The target is an anti-sigma factor antagonist from a bacterium of the PVC group. Its site combines helices and neighbouring loops, with hydrophobic side chains lying among polar and charged ones. The binder is a helical miniprotein of 76 residues.

Target sequence: MSLQVTSKETKKGSVIVALNGRLDTATAPDCEAALKPFLGGKVRYITLDLSKLAYISSMGLRVILNACKAMEDRKGRLVATNMQAPIAKVFEVADILPKTDVFNNVEEADQYLDAIQRKEQLSHMEFPE

Starting binder: SVEEARQELLRLLRRVYAMVERGASHNEIFQVVLSALEKAPPEIKEVVRAVLIVNVMLSPDGLRRFVERLLRRYGQ

In silico complex, binder last:
Amino acid sequence: MSLQVTSKETKKGSVIVALNGRLDTATAPDCEAALKPFLGGKVRYITLDLSKLAYISSMGLRVILNACKAMEDRKGRLVATNMQAPIAKVFEVADILPKTDVFNNVEEADQYLDAIQRKEQLSHMEFPE
Amino acid sequence: SVEEARQELLRLLRRVYAMVERGASHNEIFQVVLSALEKAPPEIKEVVRAVLIVNVMLSPDGLRRFVERLLRRYGQ
Repeated sequence: MSLQVTSKETKKGSVIVALNGRLDTATAPDCEAALKPFLGGKVRYITLDLSKLAYISSMGLRVILNACKAMEDRKGRLVATNMQAPIAKVFEVADILPKTDVFNNVEEADQYLDAIQRKEQLSHMEFPE
Repeated sequence: SVEEARQELLRLLRRVYAMVERGASHNEIFQVVLSALEKAPPEIKEVVRAVLIVNVMLSPDGLRRFVERLLRRYGQ
């Protein structure tokens, strides 16, 4: 029902952040606020311990994707570990972690699809008629 | 088959469009698209994934515009 976020520096520049509960629309701001100090500081590596995360909504996923991008922009990295099966399935099915092709607008998304379709292996998948 | 996959994609796109029009939440749409992505045949998996990401990252208007473009590209 609620989300508890704890963090621990494991060594210089590396933090483990544990999420316990539900990362949903109501708790996404709490998660974002808890991550923010690590996105702009000396932290190079964030490990999300998701062993006790039971649920993730679209807003929760947005928070994680934005944090991934922020770390990547700083030449650092965010990784997720210990996911329960339903959570792992979201990330595996969506193939979005680790990712650099998060879209900021419709044009970027459209350009991504156009590029995918122009690759030789995908050009024959166009749907005529 | 490719035609079956195309029809599955169009059904999803029409459903998502209707959900945006009636003001469904991002998470309600997210669950629908995620379920569809899980079952998507390979021919449309990347398109369905793009819809998922656009829903997560963009406004309802952004999602609507993207879905409209896909309906034009793959529909009719």

On the target, the site includes a loop from Tyr55 to Ser57 and a helix bearing Ser58, Leu61, Arg62 and Leu65. Another helix contributes Lys89, Val90, Val93 and Ala94. The binder meets this surface mainly with its second and third helices.

All structures and binding outcomes here are computed, not measured. Each step mutates the reference, meaning the best design so far, and is compared with it.

It would seem that Arg49→Glu, in the binder's third helix, leaves predicted affinity lower. The arginine rests against target Ala94 and hydrogen-bonds to target Tyr112, whereas the shorter, oppositely charged glutamate touches target Val93 instead. Other binder residues gain contact with target Val90 and Val93, apparently without making up the loss.

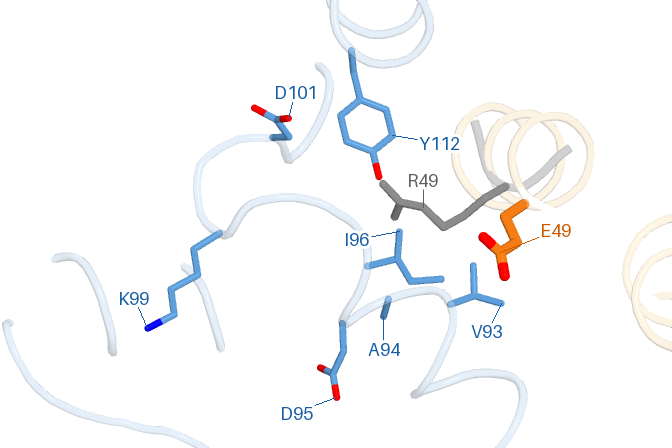
Arg49→Glu near target Val93, Ala94 and Tyr112, with the old side chain gray, the new one orange and target residues blue. Each close-up shows one of several predicted models, with close polar atoms joined by dashes; the text goes by what most predictions agree on, which may be fewer bonds.

With the reference as the baseline, Lys39→Asp keeps predicted affinity about level. Neither side chain makes lasting contact with the target from this spot on the second helix, which probably explains why the charge reversal is tolerated. The mutation is not kept.

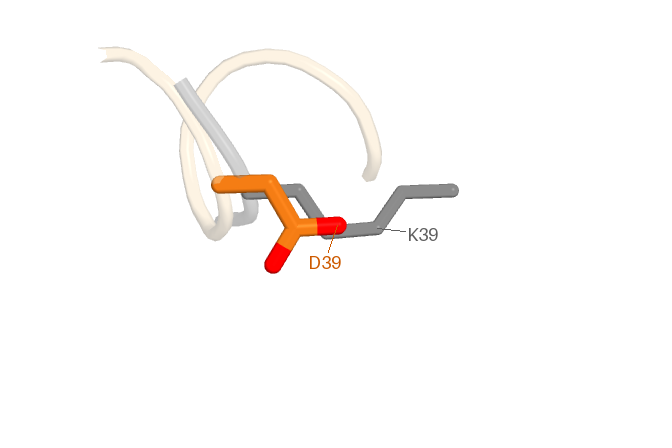
Lys39→Asp, with no target residue near enough to draw.

Computed against the reference, Arg6→Lys, Gln31→Leu and Glu43→Leu together are strongly negative for binding. Arg6, in the first helix, and Glu43, in a loop, have no regular target partner, while Gln31 in the second helix only grazes target Tyr55. Yet the variant cannot be placed reliably on the target, a result these contacts do not explain.

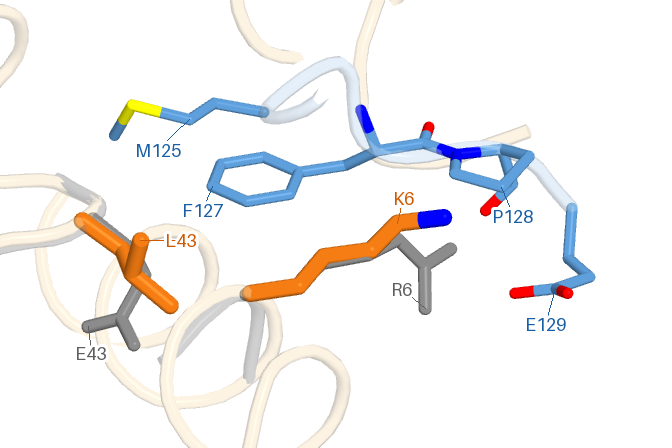
Glu43→Leu and Arg6→Lys overlaid on the reference pose, with target Met125, Phe127, Pro128 and Glu129.

Arg73→Ile, in the fourth helix, appears to leave modelled affinity lower. The arginine only brushes target Leu113 and Gln117, and with isoleucine the binder's placement becomes uncertain. A long polar side chain may suit this edge better than a branched hydrophobic one, though such light contacts are thin evidence.

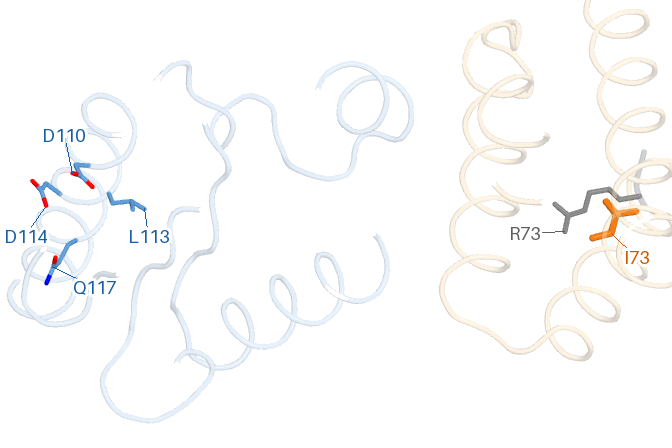
Arg73→Ile beside target Asp110, Leu113, Asp114 and Gln117.

Relative to the reference, combining Phe30→Glu, Leu58→Arg and Gly62→Arg sharply lowers predicted affinity. Phe30, in the second helix, lies against target Ser58 and Leu61. The binder's loop residue Leu58 meets target Asn104, and its fourth-helix Gly62 skims target Val106. No dependable bound arrangement remains once all three are charged. Burying a carboxylate in place of the ring is a plausible cause, but the effects cannot be separated.

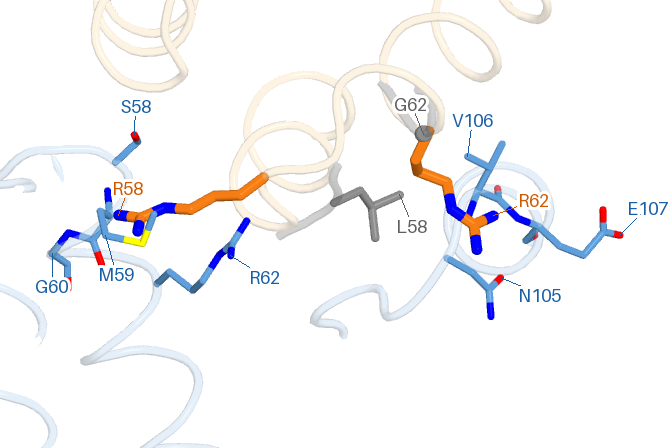
Leu58→Arg and Gly62→Arg superimposed on the reference pose, near target Met59, Arg62 and Val106.

For Asn27→Tyr, in the second helix, the computed outcome is heavily negative for binding. The asparagine hydrogen-bonds to target Tyr55, sits against target Ser57 and makes backbone-mediated hydrogen bonds with target Ser58. The tyrosine variant has no well-defined docking position, suggesting that a bulky ring cannot reproduce the small amide's close polar fit.

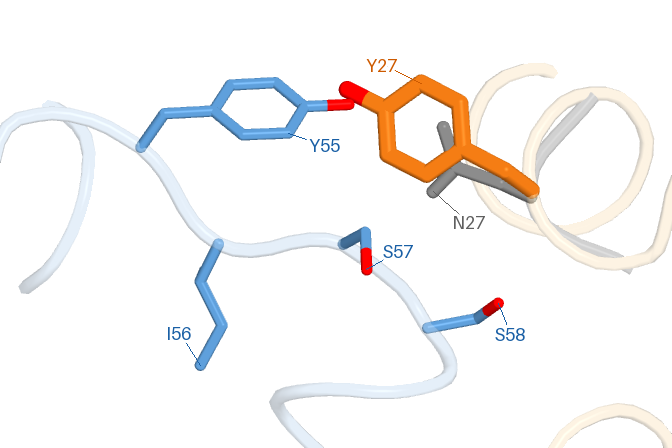
Asn27→Tyr laid over the reference pose, beside target Tyr55, Ile56, Ser57 and Ser58.

It would seem that Val56→Gln, Met57→Asp and Arg73→Gln leave predicted affinity far lower. From the third helix, Val56 covers target Leu61 and Arg62, while Met57 reaches target Arg62, Leu65 and Val102. Binder Arg73 is peripheral. The variant yields no convincing complex, perhaps because polar groups shed water at a cost that this largely nonpolar surface cannot repay. No single mutation can be blamed.

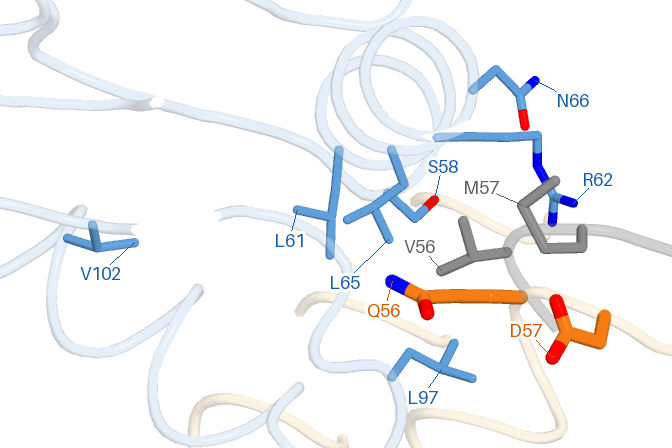
Met57→Asp and Val56→Gln among target Leu61, Arg62, Leu65 and Val102.

Taking the reference as the baseline, Phe30→Met, Met57→Glu and Gly75→Ser greatly reduce expected affinity. The binder loses both the ring against target Leu61 and the methionine against target Leu65, and its position is no longer clear. Gly75, at the end of the fourth helix, has no stable contact to lose.

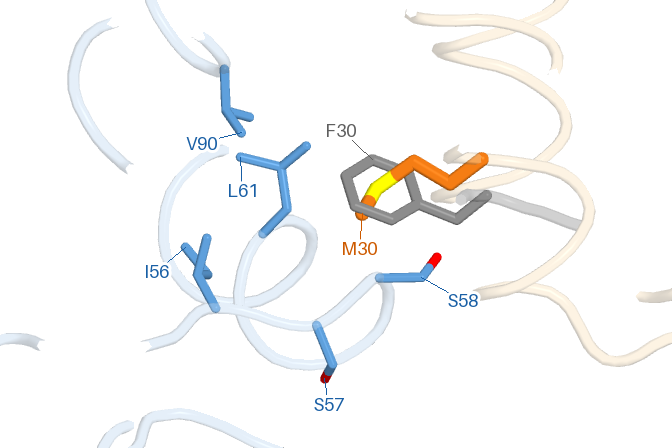
Phe30→Met with target Ser57, Ser58, Leu61 and Val90.

Computed on its own, Gly75→Ser is roughly flat for binding. Serine, like glycine, does not engage the target, which points to the mutations at binder positions 30 and 57 as the likely source of the preceding loss. The starting design remains the reference.

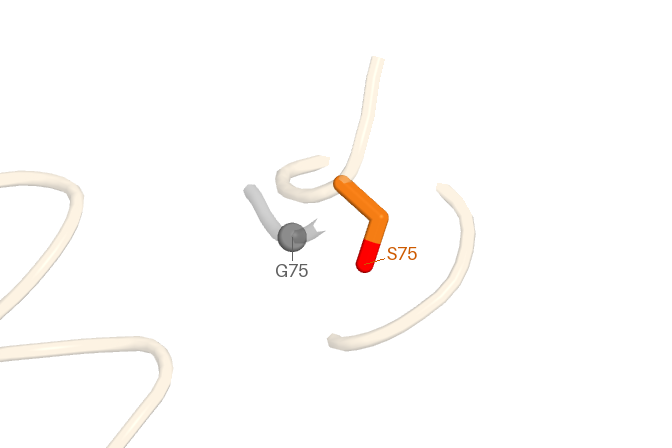
Gly75→Ser, with no target residue within drawing range.

Met57→Ala appears to leave predicted affinity much lower. A methyl group cannot span the distance that methionine covers to target Arg62, Leu65 and Val102, and the variant finds no reliable seat. Since alanine adds no charge, lost packing alone seems enough to do the damage, and it may also have hurt the aspartate and glutamate variants.

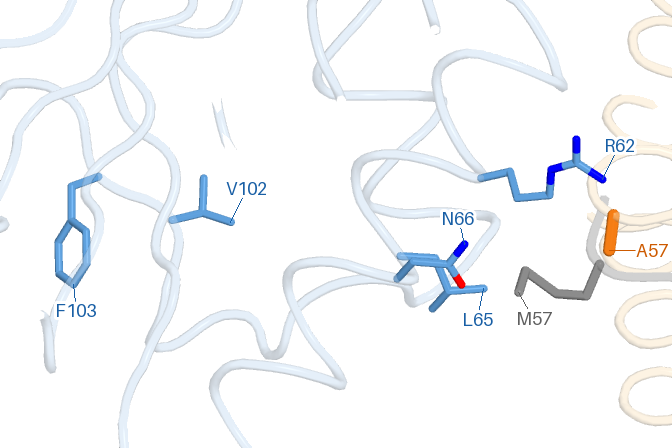
Met57→Ala facing target Arg62, Leu65, Asn66 and Val102.

Against the reference, Leu58→Gly raises predicted affinity. This loop position gives up its contact with target Asn104, and its backbone now hydrogen-bonds to target Arg62. Binder His26 also gains a hydrogen bond to that arginine. Glycine allows backbone angles that other residues disfavor, which may let the loop turn toward its new partner. This variant becomes the reference.

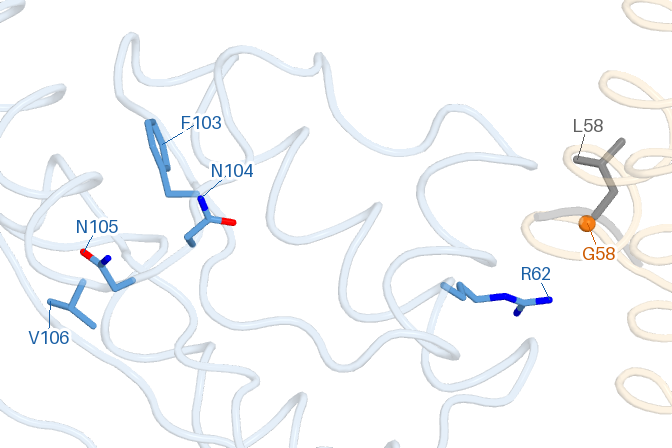
Leu58→Gly near target Arg62, Phe103 and Asn104.

Computed against this new reference, Ala24→Tyr, His26→Ser and Gly62→Glu are positive for binding. In the second helix, His26 hydrogen-bonds to target Ser58 and Arg62 and leans on target Met59, while serine keeps only the bond to Ser58. Binder positions 24, in a loop, and 62 make no persistent contact before or after. The binder also shifts on the target, and the contacts neither explain the gain nor tie it to one mutation. All three are carried forward.

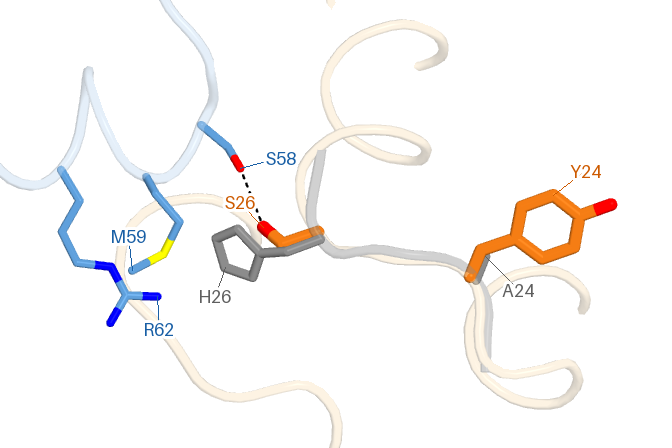
His26→Ser and Ala24→Tyr with target Ser58, Met59 and Arg62.

It would seem that Phe30→Tyr leaves modelled affinity far lower. Phenylalanine now nestles against target Ser57, Ser58 and Leu61, and adding just a hydroxyl leaves the complex ill-defined. There may be neither room nor a hydrogen-bond partner for that group. The earlier glutamate and methionine variants also fit a preference for phenylalanine, although both carry other mutations.

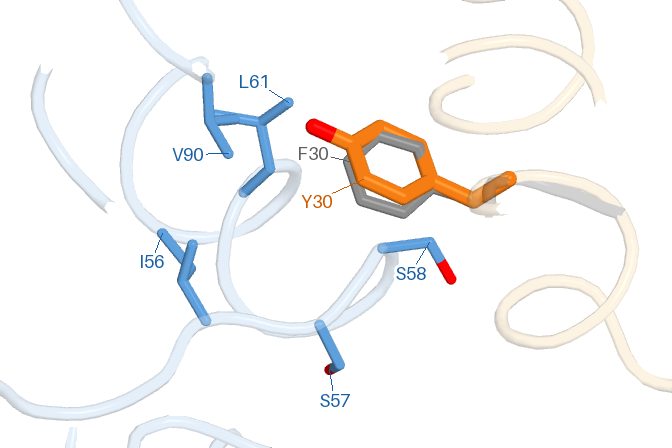
Phe30→Tyr overlaid on the reference pose, among target Ile56, Ser57, Ser58, Leu61 and Val90.

With the reference as the baseline, Leu34→Arg lowers predicted affinity steeply. This second-helix leucine presses against target Val93, and with arginine no trustworthy binding mode emerges. A charged group probably suits the valine poorly, and nearby target Lys89 may repel it.

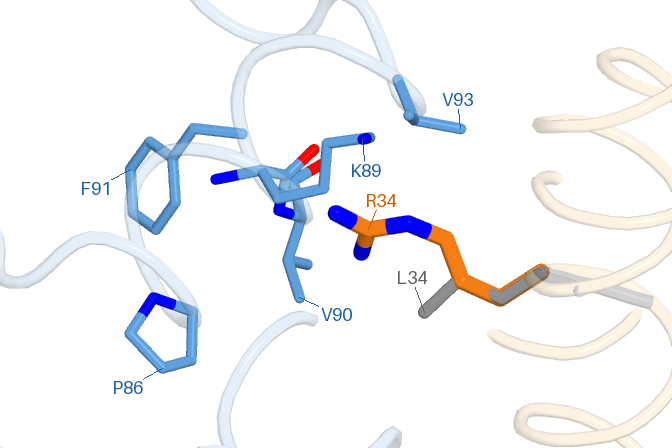
Leu34→Arg superimposed on the reference pose, beside target Lys89, Val90 and Val93.

For Leu52→Gln, in the third helix, the computed outcome is strongly negative for binding. Leucine touches target Ala94, whereas the glutamine variant cannot be positioned with confidence. The two side chains are similar in size, so polarity is the likelier problem.

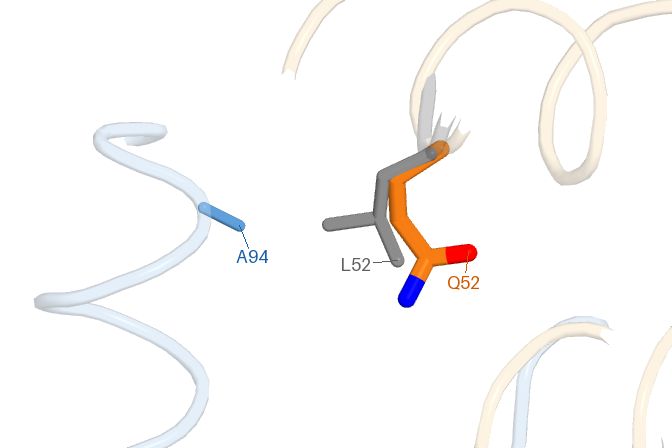
Leu52→Gln laid over the reference pose, next to target Ala94.

Leu52→Phe appears to leave predicted affinity higher. The ring keeps the contact with target Ala94 and also reaches target Leu61. Elsewhere, binder Leu34 picks up target Val90 and binder Leu37 picks up target Ala94, although the backbone of binder Asn27 loses its hydrogen bond to target Ser58. Read alongside the glutamine result, this suggests a nonpolar space that a larger hydrophobic group fills more fully. The mutation is kept.

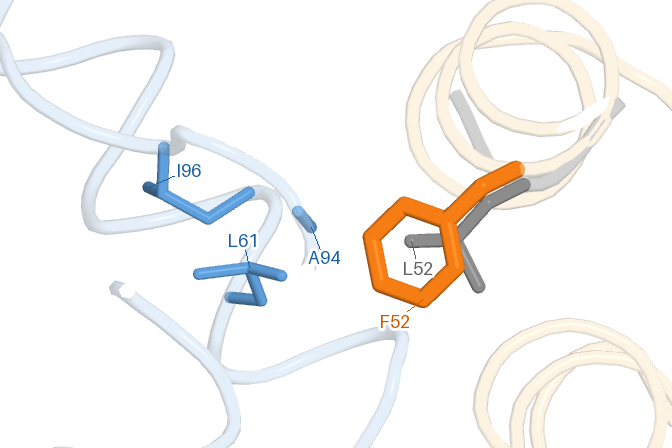
Leu52→Phe with target Leu61, Ala94 and Ile96.

The best design overall carries Ala24→Tyr, His26→Ser, Leu52→Phe, Leu58→Gly and Gly62→Glu. It is predicted to bind far better than the starting design, and its interface is modelled with confidence.

Final binder: SVEEARQELLRLLRRVYAMVERGYSSNEIFQVVLSALEKAPPEIKEVVRAVFIVNVMGSPDELRRFVERLLRRYGQ

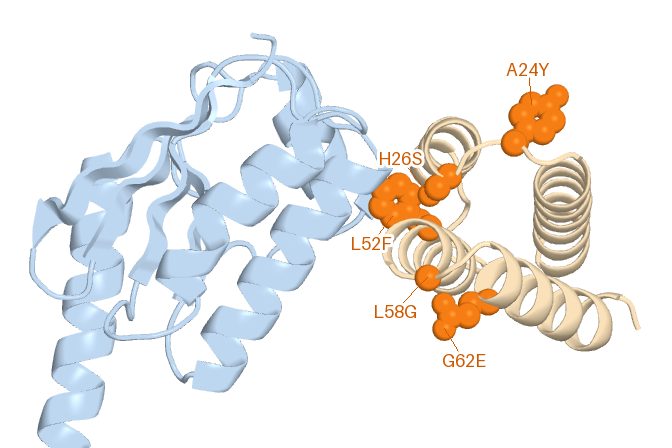
The whole final complex, with the target pale blue, the binder pale orange and side chains that differ from the start as orange spheres.

The predictions favor a binder with a closely fitted hydrophobic face. That means phenylalanines at positions 30 and 52 against target Leu61, and leucines at 34 and 37 over the target's Val90, Val93 and Ala94. Binder Val56 and a long nonpolar side chain at 57, here methionine, cover target Leu61, Arg62 and Leu65.

Around that face, they favor a compact polar asparagine at 27 for target Tyr55 and Ser58, and glycine at 58, whose backbone meets target Arg62. The final model also has binder Ser26 hydrogen-bonded to target Ser58 and binder Glu38 in a salt bridge with target Lys89, though neither is tested alone. At position 49, arginine is preferred to glutamate.

What the predictions disfavor is added charge or polarity within the hydrophobic face, even a hydroxyl on binder Phe30, along with a bulky ring at position 27 or a shortened side chain at 57.